Fitting a nanobody to a helical face of a DUF3791 protein

The site on this DUF3791 domain-containing protein from Bacillota posed a mixed chemical problem. Its helices presented aromatic and aliphatic side chains close to arginines and polar amides, so a binder had to cover greasy surface while accommodating charged and hydrogen-bonding groups. All structures and binding outcomes described here came from computation, and none was measured.

Target sequence: MSEKTQIIFMQARIIRLAAKKWNTDIQKANELLNKYGLLELIEACFETFHTESDQAVFCDLEEILKSKGVDIVAALGE

Starting nanobody sequence: EVQLQASGGGFVQPGGSLRLSCAASGSISSFVLMGWFRQAPGKEREFVSAISLLGGSESYYADSVKGRFTISRDNSKNTVYLQMNSLRAEDTATYYCAPTDDPSGSSAYPYWGQGTQVTVSS

Backbone model:
Amino acid sequence: MSEKTQIIFMQARIIRLAAKKWNTDIQKANELLNKYGLLELIEACFETFHTESDQAVFCDLEEILKSKGVDIVAALGE
Amino acid sequence: EVQLQASGGGFVQPGGSLRLSCAASGSISSFVLMGWFRQAPGKEREFVSAISLLGGSESYYADSVKGRFTISRDNSKNTVYLQMNSLRAEDTATYYCAPTDDPSGSSAYPYWGQGTQVTVSS
């Protein structure tokens, strides 16, 4: 399976995990992750991220959102 | 649990075309990607194509089918299609549809139905 396909599958798994963790729908999770460039980050850093569990990757992304001052609950409510 | 049923397979000559359908028996609102996979006897299941169920409907293809196969979906979000053109003998396989964002379930999970047989014979 190509690296491009692996990246796409990883992005999809993270979106679904985010929707579950944030108790929101797939569309809203996708919009928030995309707004802050996190899906693009998964592609850019795939060499590192693919060696980690999806949960560990998601935790890293949440820390990035915190560092940007994002209130996830407020952002999903808008 | 969502059940996915692939259909539309058949017997076709090389160069011919078939259109496969993947119908869902329940809500697919928790899926991000829907994909087509295939398995020939004695070979491992392989990825064929995927389509995003999110906005833009972005589609992805294995190199072996690029330019020949087109994935699409109904706006209702419950049916995904695979248009297969310029079919070759090596496309002969059982075709399955599954969510591609469930890597452990989609390849090892017999509950995605029996698949649909595509046979390309010269």
């Amino acid at each position: 399976m190509s690296e491009k396909t692996q990246i796409i599958f990883m992005q999809a798994r993270i979106i679904r995990l985010a929707a579950k963790k944030w108790n929101t729908d797939i569309q809203k999770a996708n919009e928030l992750l995309n707004k802050y460039g996190l899906l693009e980050l998964i592609e850019a850093c795939f060499e590192t991220f693919h060696t980690e569990s999806d949960q560990a990757v998601f935790c890293d992304l949440e820390e990035i959102l915190k560092s940007k001052g994002v209130d996830i609950v407020a952002a999903l409510g808008e | 649990e969502v059940q996915l049923q692939a259909s539309g397979g058949g017997f076709v000559q090389p160069g011919g075309s078939l259109r496969l359908s993947c119908a869902a028996s329940g809500s697919i609102s928790s899926f991000v990607l829907m994909g087509w996979f295939r398995q020939a006897p004695g070979k491992e299941r392989e990825f064929v194509s995927a389509i995003s169920l999110l906005g833009g409907s972005e589609s992805y293809y294995a190199d072996s089918v690029k330019g020949r196969f087109t994935i699409s979906r109904d706006n209702s979000k419950n049916t995904v299609y695979l248009q297969m053109n310029s079919l070759r003998a090596e496309d002969t396989a059982t075709y399955y549809c599954a969510p591609t964002d469930d890597p452990s379930g989609s390849s090892a999970y017999p509950y995605w139905g029996q698949g649909t047989q595509v046979t390309v014979s010269s």

Residues were numbered sequentially along each chain, without an antibody numbering scheme. In the starting model, the binder's Val32 and Leu33 in CDR1, framework residues Phe47 and Tyr60, and Thr100 in CDR3 covered a nonpolar patch around target Ile8, Phe9, Ala12 and Ile15. Binder Leu54 in CDR2 lay against target Ile26 and Asn30, and binder Asp101 formed a salt bridge with target Arg16. Each variant was built by swapping binder residues in the running best.

1. Swapping phenylalanine 31 to histidine in CDR1 produced tighter predicted binding. The phenylalanine had only grazed target Arg16 and Ile26, whereas the histidine rested against Arg16 and hydrogen-bonded to it. A ring with a nitrogen acceptor probably suited the arginine better than a hydrocarbon ring. Although binder Leu33 lost contact with target Ile8, this variant became the running best.

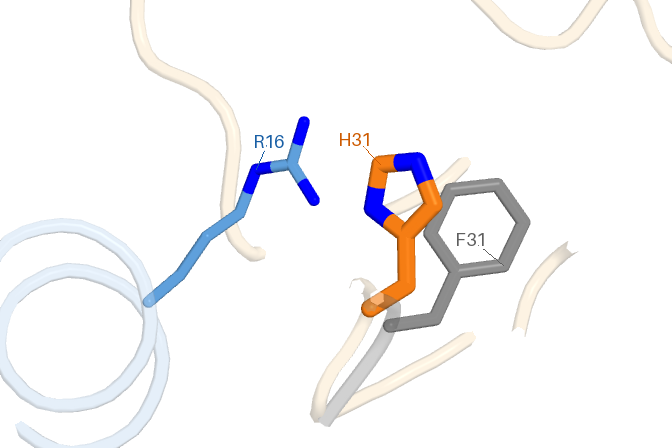
Phenylalanine 31 to histidine, with the old side chain in gray, the new one in orange and target Arg16 in blue. Here and below, any dashes link polar atoms that lie close in one sampled model; a bond that most other predictions lack is treated as absent in the text.

2. With threonine 100 to proline in place in CDR3, predicted binding rose. Both residues lay against target Phe9. Elsewhere, binder Asp102 came to rest against target Arg16, while His31 lost its hydrogen bond to that arginine. Proline may have stiffened the loop while offering the aromatic ring a nonpolar surface. The swap was carried forward.

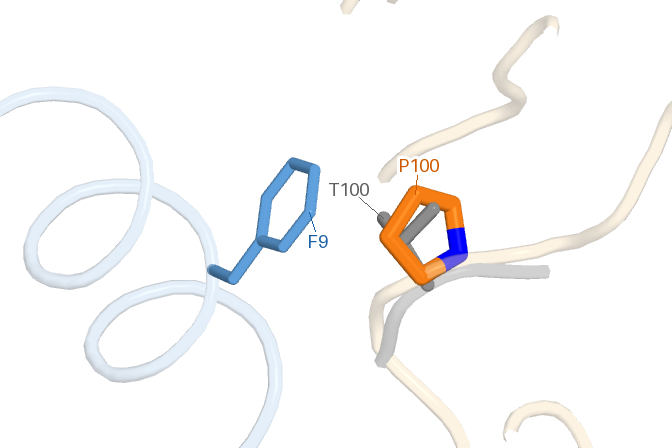
Threonine 100 to proline, beside target Phe9.

3. With the running best as the baseline, returning histidine 31 to phenylalanine lowered predicted affinity. The ring left target Arg16 and only brushed Ile26. The arginine also lost its hydrogen bond with the backbone of binder Ser30, and its packing and salt bridge with binder Asp102. Histidine appeared to fit this polar cluster better and was retained.

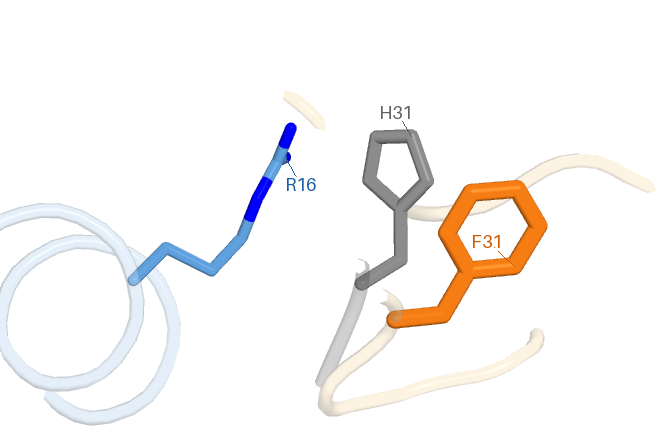
Histidine 31 to phenylalanine, beside target Arg16.

4. Introducing histidine 31 to phenylalanine together with serine 104 to threonine gave looser modelled binding. Phe31 made only glancing contact with target Arg16 and Ile26, and position 104 in CDR3 had no lasting contact as either residue. Given variant 3, the loss of histidine was the likelier cause. Neither swap was kept.

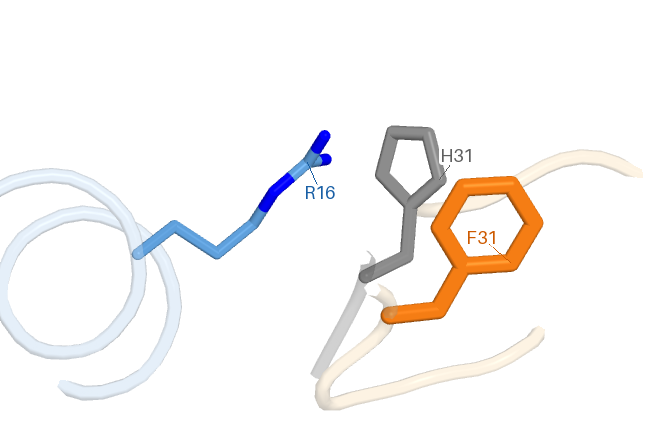
The histidine 31 to phenylalanine swap of this variant, with target Arg16.

5. Serine 30 to aspartate, within CDR1, had an essentially neutral influence on predicted binding. The backbone hydrogen bond to target Arg16 persisted, and the carboxylate added a salt bridge. That may have offered little because acidic CDR3 residues already paired with the arginine. The running best kept Ser30.

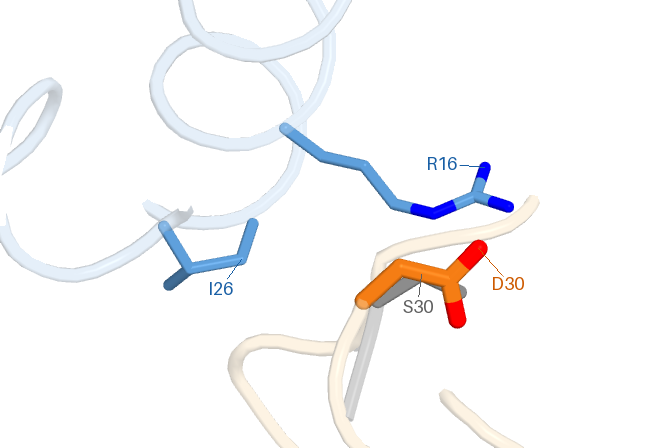
Serine 30 to aspartate, with target Arg16 and Ile26.

6. What aspartate 102 to alanine produced was weaker predicted binding. The CDR3 aspartate had lain against target Arg16 in a salt bridge, whereas alanine scarcely reached it. Removing an established charge pair evidently mattered more than adding another had in variant 5. Asp102 stayed.

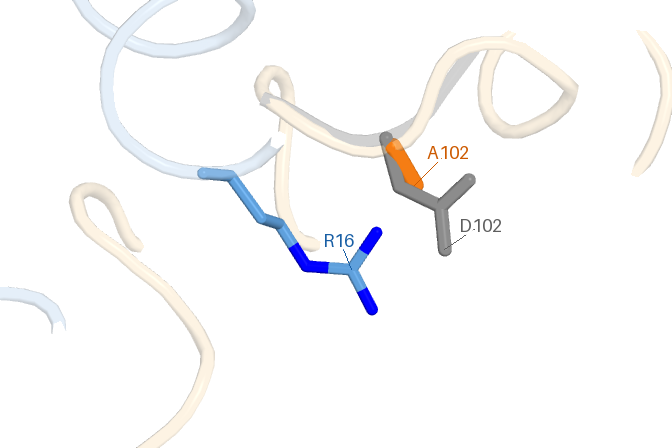
Aspartate 102 to alanine, beside target Arg16.

7. With aspartate 101 to glutamate and proline 103 to tyrosine in place in CDR3, computed binding fell sharply. Glu101 touched target Ala12, Arg13 and Arg16 but lacked the aspartate's salt bridge to Arg16. Pro103 had rested on target Arg13, while Tyr103 met Met1 instead, and binder Asp102 lost its packing against Arg16. Either the longer acid or the loss of proline could have disturbed the loop, and the pair was discarded.

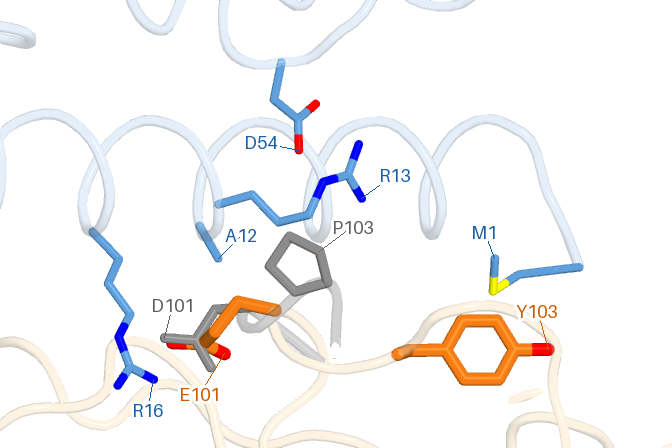
Aspartate 101 to glutamate and proline 103 to tyrosine, with target Met1, Ala12, Arg13, Arg16 and Asp54.

8. Against the running best, leucine 54 to isoleucine with glycine 55 to serine kept predicted affinity near baseline. In CDR2, Ile54 still met target Ile26 and Asn30 but no longer Gln27, and Ser55 lost the glycine's faint touch on Gln27. These contacts with the glutamine seemed to contribute little at this stage, unless the swaps offset each other. Neither was carried forward.

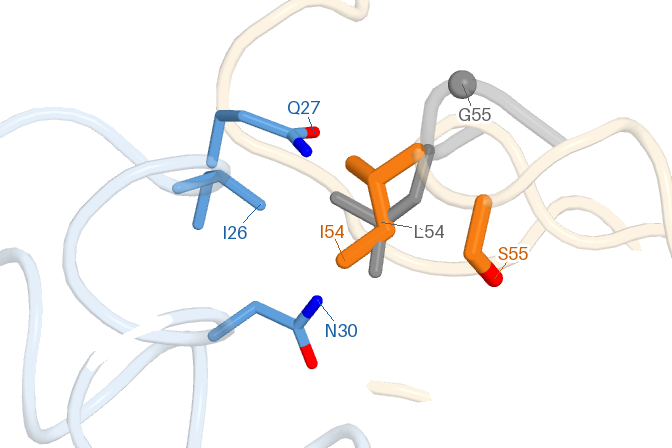
Leucine 54 to isoleucine and glycine 55 to serine, with target Ile26, Gln27 and Asn30.

9. When leucine 53 to phenylalanine and glycine 55 to asparagine were introduced, the model showed tighter binding. Leu53 had made no stable contact, but Phe53 formed a backbone hydrogen bond to target Gln27. Asn55 settled against that glutamine, which the glycine had hardly reached, and bonded to it through backbone and side chain. At target Arg16, binder His31 regained its hydrogen bond and Asp102 lost its packing. Anchoring CDR2 to Gln27 plausibly explained the gain, though neither swap could be credited alone. Both entered the running best.

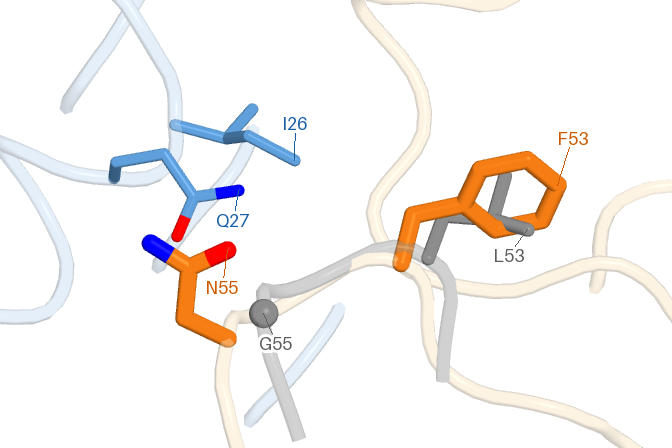
Leucine 53 to phenylalanine and glycine 55 to asparagine, with target Ile26 and Gln27.

10. Valine 32 to isoleucine combined with leucine 54 to asparagine strongly disfavored predicted binding. Val32 had nestled among target Ala12, Ile15, Arg16 and Ile26, and Leu54 against Ile26, Gln27 and Asn30. The variant could not be placed reliably on the target, so no new contacts were available to explain the drop. It was set aside.

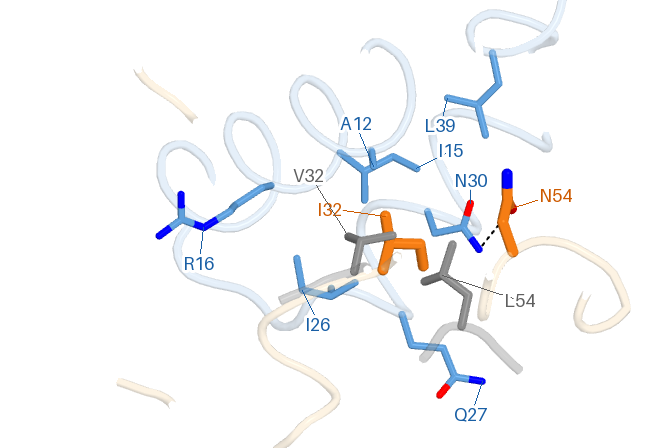
Valine 32 to isoleucine and leucine 54 to asparagine, with target residues including Ala12, Ile15, Arg16, Ile26, Gln27 and Asn30.

11. Leucine 54 to asparagine alone produced much weaker predicted binding. Asn54 only skimmed target Ile26 and Asn30, and binder Phe53 and Asn55 lost their hydrogen bonds to Gln27, although Asp102 regained packing against target Arg16. A polar amide was probably a poor partner for Ile26, leaving the loop unseated. This swap, also rejected, could have accounted for variant 10, so the effect of Ile32 remained unknown.

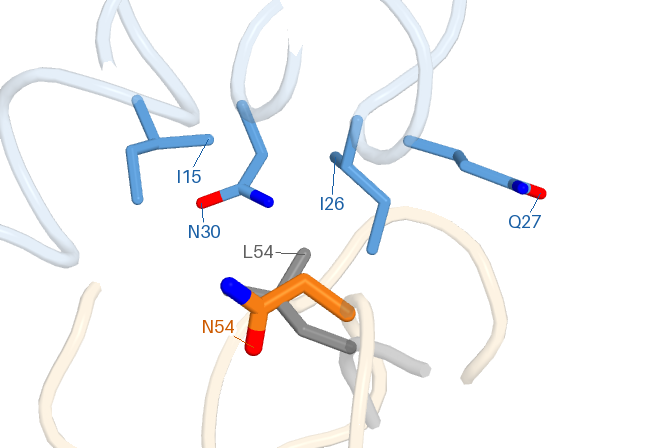
Leucine 54 to asparagine, with target Ile15, Ile26, Gln27 and Asn30.

12. With leucine 54 to isoleucine in place, predicted binding fell. Isoleucine preserved the contacts with target Ile26, Gln27 and Asn30, but binder Asn55 no longer hydrogen-bonded to Gln27. Branching next to the backbone may have shifted the neighboring residue. That would also fit the neutral variant 8, which had no such bonding to lose. Leu54 was retained.

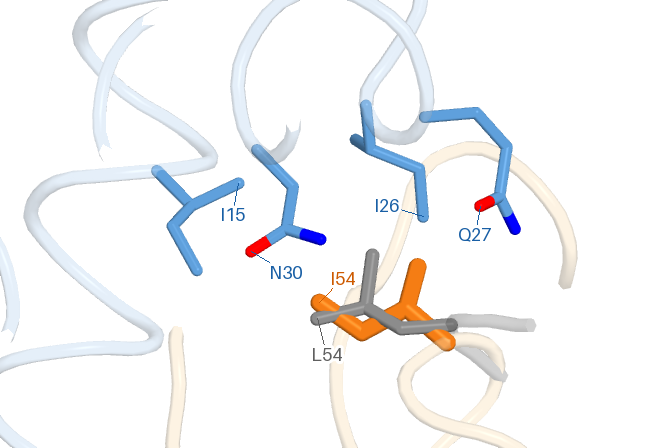
Leucine 54 to isoleucine, with target Ile15, Ile26, Gln27 and Asn30.

13. Relative to the running best, alanine 50 to leucine in CDR2 lowered computed affinity. The alanine had just reached target Phe9, while leucine made fuller contact. The contacts did not explain the loss, although crowding around an already well-covered ring was possible. Ala50 stayed.

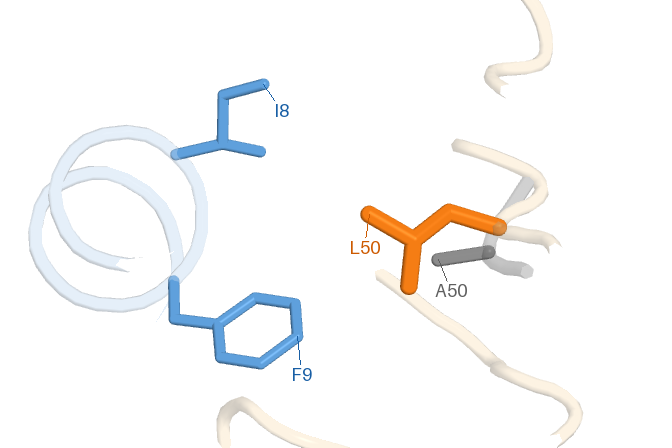
Alanine 50 to leucine, with target Ile8 and Phe9.

14. Introducing leucine 33 to phenylalanine in CDR1 led to far looser predicted binding. The ring kept the contacts with target Phe9 and Ala12 and added Ile8. Binder Phe47 and Ala50 gained contact with target Met1 and Phe9, respectively, while binder Asp101 lost its packing against Arg16. The larger side chain may have shifted the binder on the helix, spoiling the fit despite the added contacts. It was not kept.

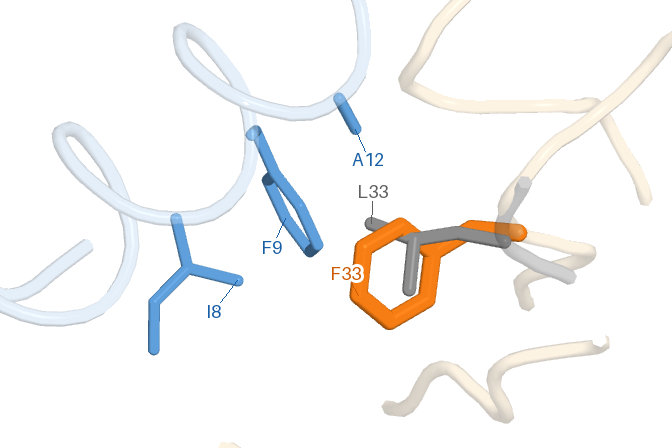
Leucine 33 to phenylalanine, with target Ile8, Phe9 and Ala12.

15. Phenylalanine 53 to valine, within CDR2, strongly disfavored modelled binding. The backbone hydrogen bond to target Gln27 disappeared, leaving a marginal touch on Ile26. Since neither valine nor the original leucine made that bond, the aromatic side chain may have acted indirectly by shaping the loop. Phe53 remained.

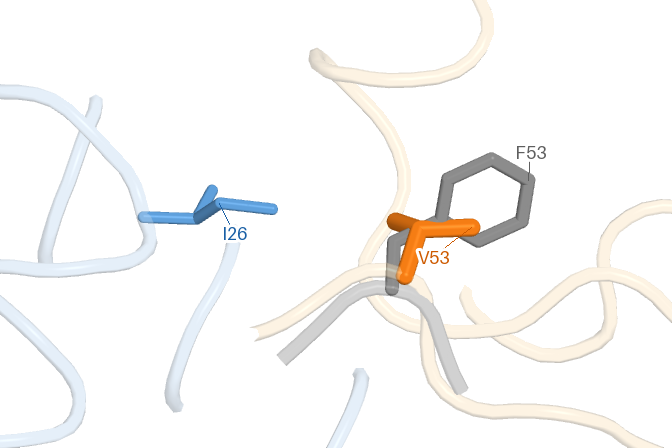
Phenylalanine 53 to valine, beside target Ile26.

16. Asparagine 55 to lysine produced essentially unaltered predicted binding. Lysine preserved the backbone hydrogen bond to target Gln27 but gave up the asparagine's side-chain bond and packing. This suggested that the backbone interaction was the more important one here. The running best kept Asn55.

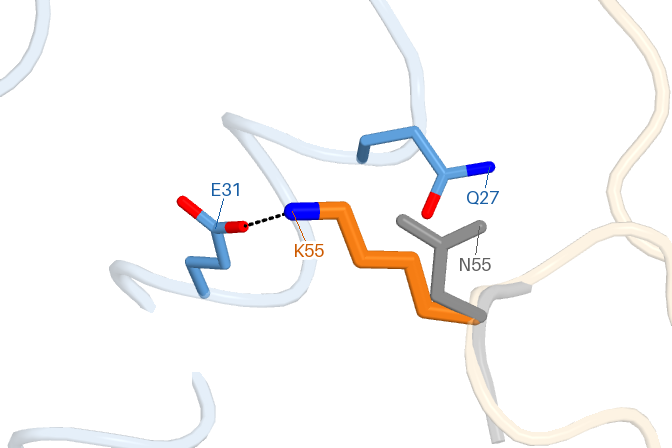
Asparagine 55 to lysine, with target Gln27 and Glu31.

17. With leucine 54 to phenylalanine in place, predicted binding fell steeply. The ring still lay against target Ile26, Gln27 and Asn30, but binder Phe53 and Asn55 lost their hydrogen bonds to Gln27. Its bulk probably held the flanking residues out of position, so nonpolar character alone appeared insufficient. The swap was rejected.

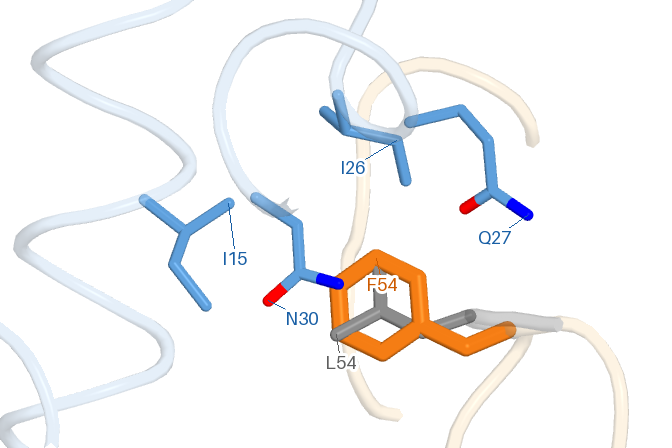
Leucine 54 to phenylalanine, with target Ile15, Ile26, Gln27 and Asn30.

18. With the running best as the baseline, leucine 33 to methionine plus phenylalanine 53 to threonine greatly lowered predicted affinity. Met33 added target Ile8 to its contacts with Phe9 and Ala12. As in variant 14, binder Ala50 gained contact with Phe9 and Asp101 lost it with target Arg16. Thr53 lost the backbone bond to target Gln27 and made no lasting contact, and binder Asn55 lost its side-chain bond. Either swap could have been responsible, and neither was kept.

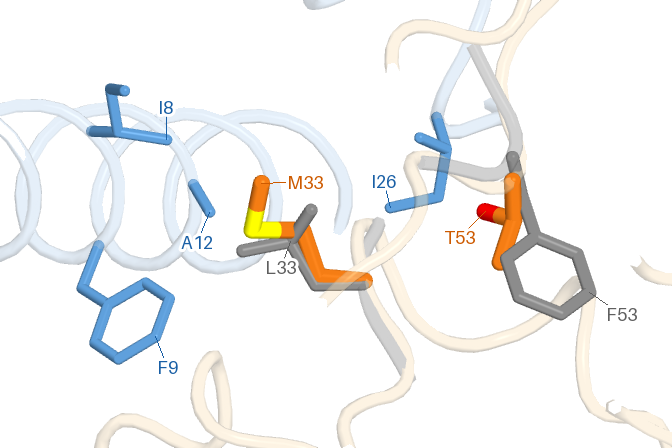
Leucine 33 to methionine and phenylalanine 53 to threonine, with target Ile8, Phe9, Ala12 and Ile26.

19. When histidine 31 to glutamine was introduced, the model showed looser binding. Glutamine lay against target Arg16 without the histidine's hydrogen bond. Binder Asp101 lost packing against target Ala12 and Arg16, and Leu54 against Gln27. New contacts of binder Pro100 and the Asp101 backbone with target Arg13, and of Phe47 with target Met1, apparently did not compensate. The geometry of the histidine ring seemed to matter as well as its polarity, and His31 stayed.

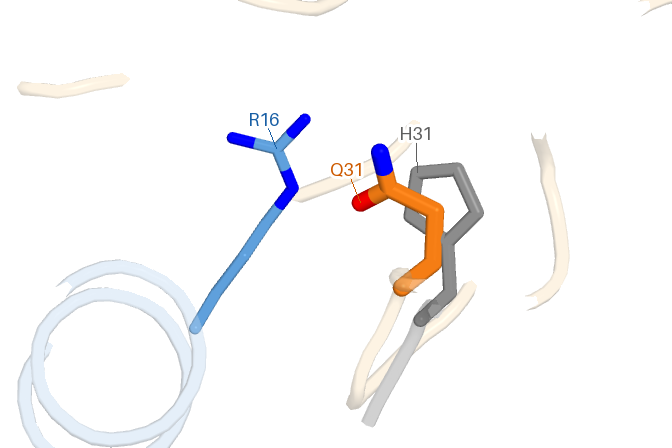
Histidine 31 to glutamine, beside target Arg16.

The best design overall was variant 9, which carried phenylalanine 31 to histidine, leucine 53 to phenylalanine, glycine 55 to asparagine and threonine 100 to proline. Its predicted binding was far better than that of the start, and its interface was modelled with confidence.

Final sequence: EVQLQASGGGFVQPGGSLRLSCAASGSISSHVLMGWFRQAPGKEREFVSAISFLNGSESYYADSVKGRFTISRDNSKNTVYLQMNSLRAEDTATYYCAPPDDPSGSSAYPYWGQGTQVTVSS

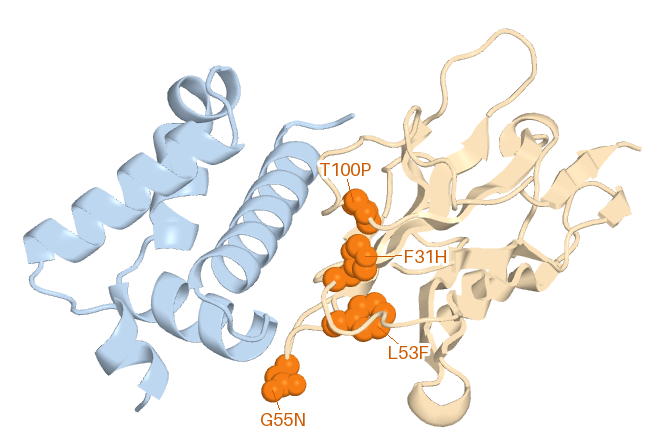
The whole final complex, with the target in pale blue, the binder in pale orange and the side chains that differ from the start as orange spheres.

Taken together, the predictions favored a closely fitted nonpolar center with polar anchors at target Arg16 and Gln27. Binder Val32, Leu33, Phe37, Phe47, Tyr60 and Pro100 covered the patch around target Phe9 and Ala12. Proline was preferred to threonine at position 100, while added bulk, as phenylalanine at 33 or leucine at 50, was disfavored even though it added contacts.

At target Arg16, the predictions favored histidine at binder position 31 over phenylalanine or glutamine, supported by the Ser30 backbone and an acidic CDR3. Asp102 was preferred to alanine when tested, although it was not among the final design's steady contacts. Changing Asp101 and Pro103 together was costly, and an extra acid at position 30 brought no clear gain.

At target Ile26, Gln27 and Asn30, the predictions favored phenylalanine at binder position 53 and leucine at 54, with either asparagine or lysine supplying a backbone hydrogen bond at 55. They argued against small branched residues at 53 and against polar, beta-branched or aromatic replacements at 54, which all came with a loss of hydrogen bonding between CDR2 and Gln27.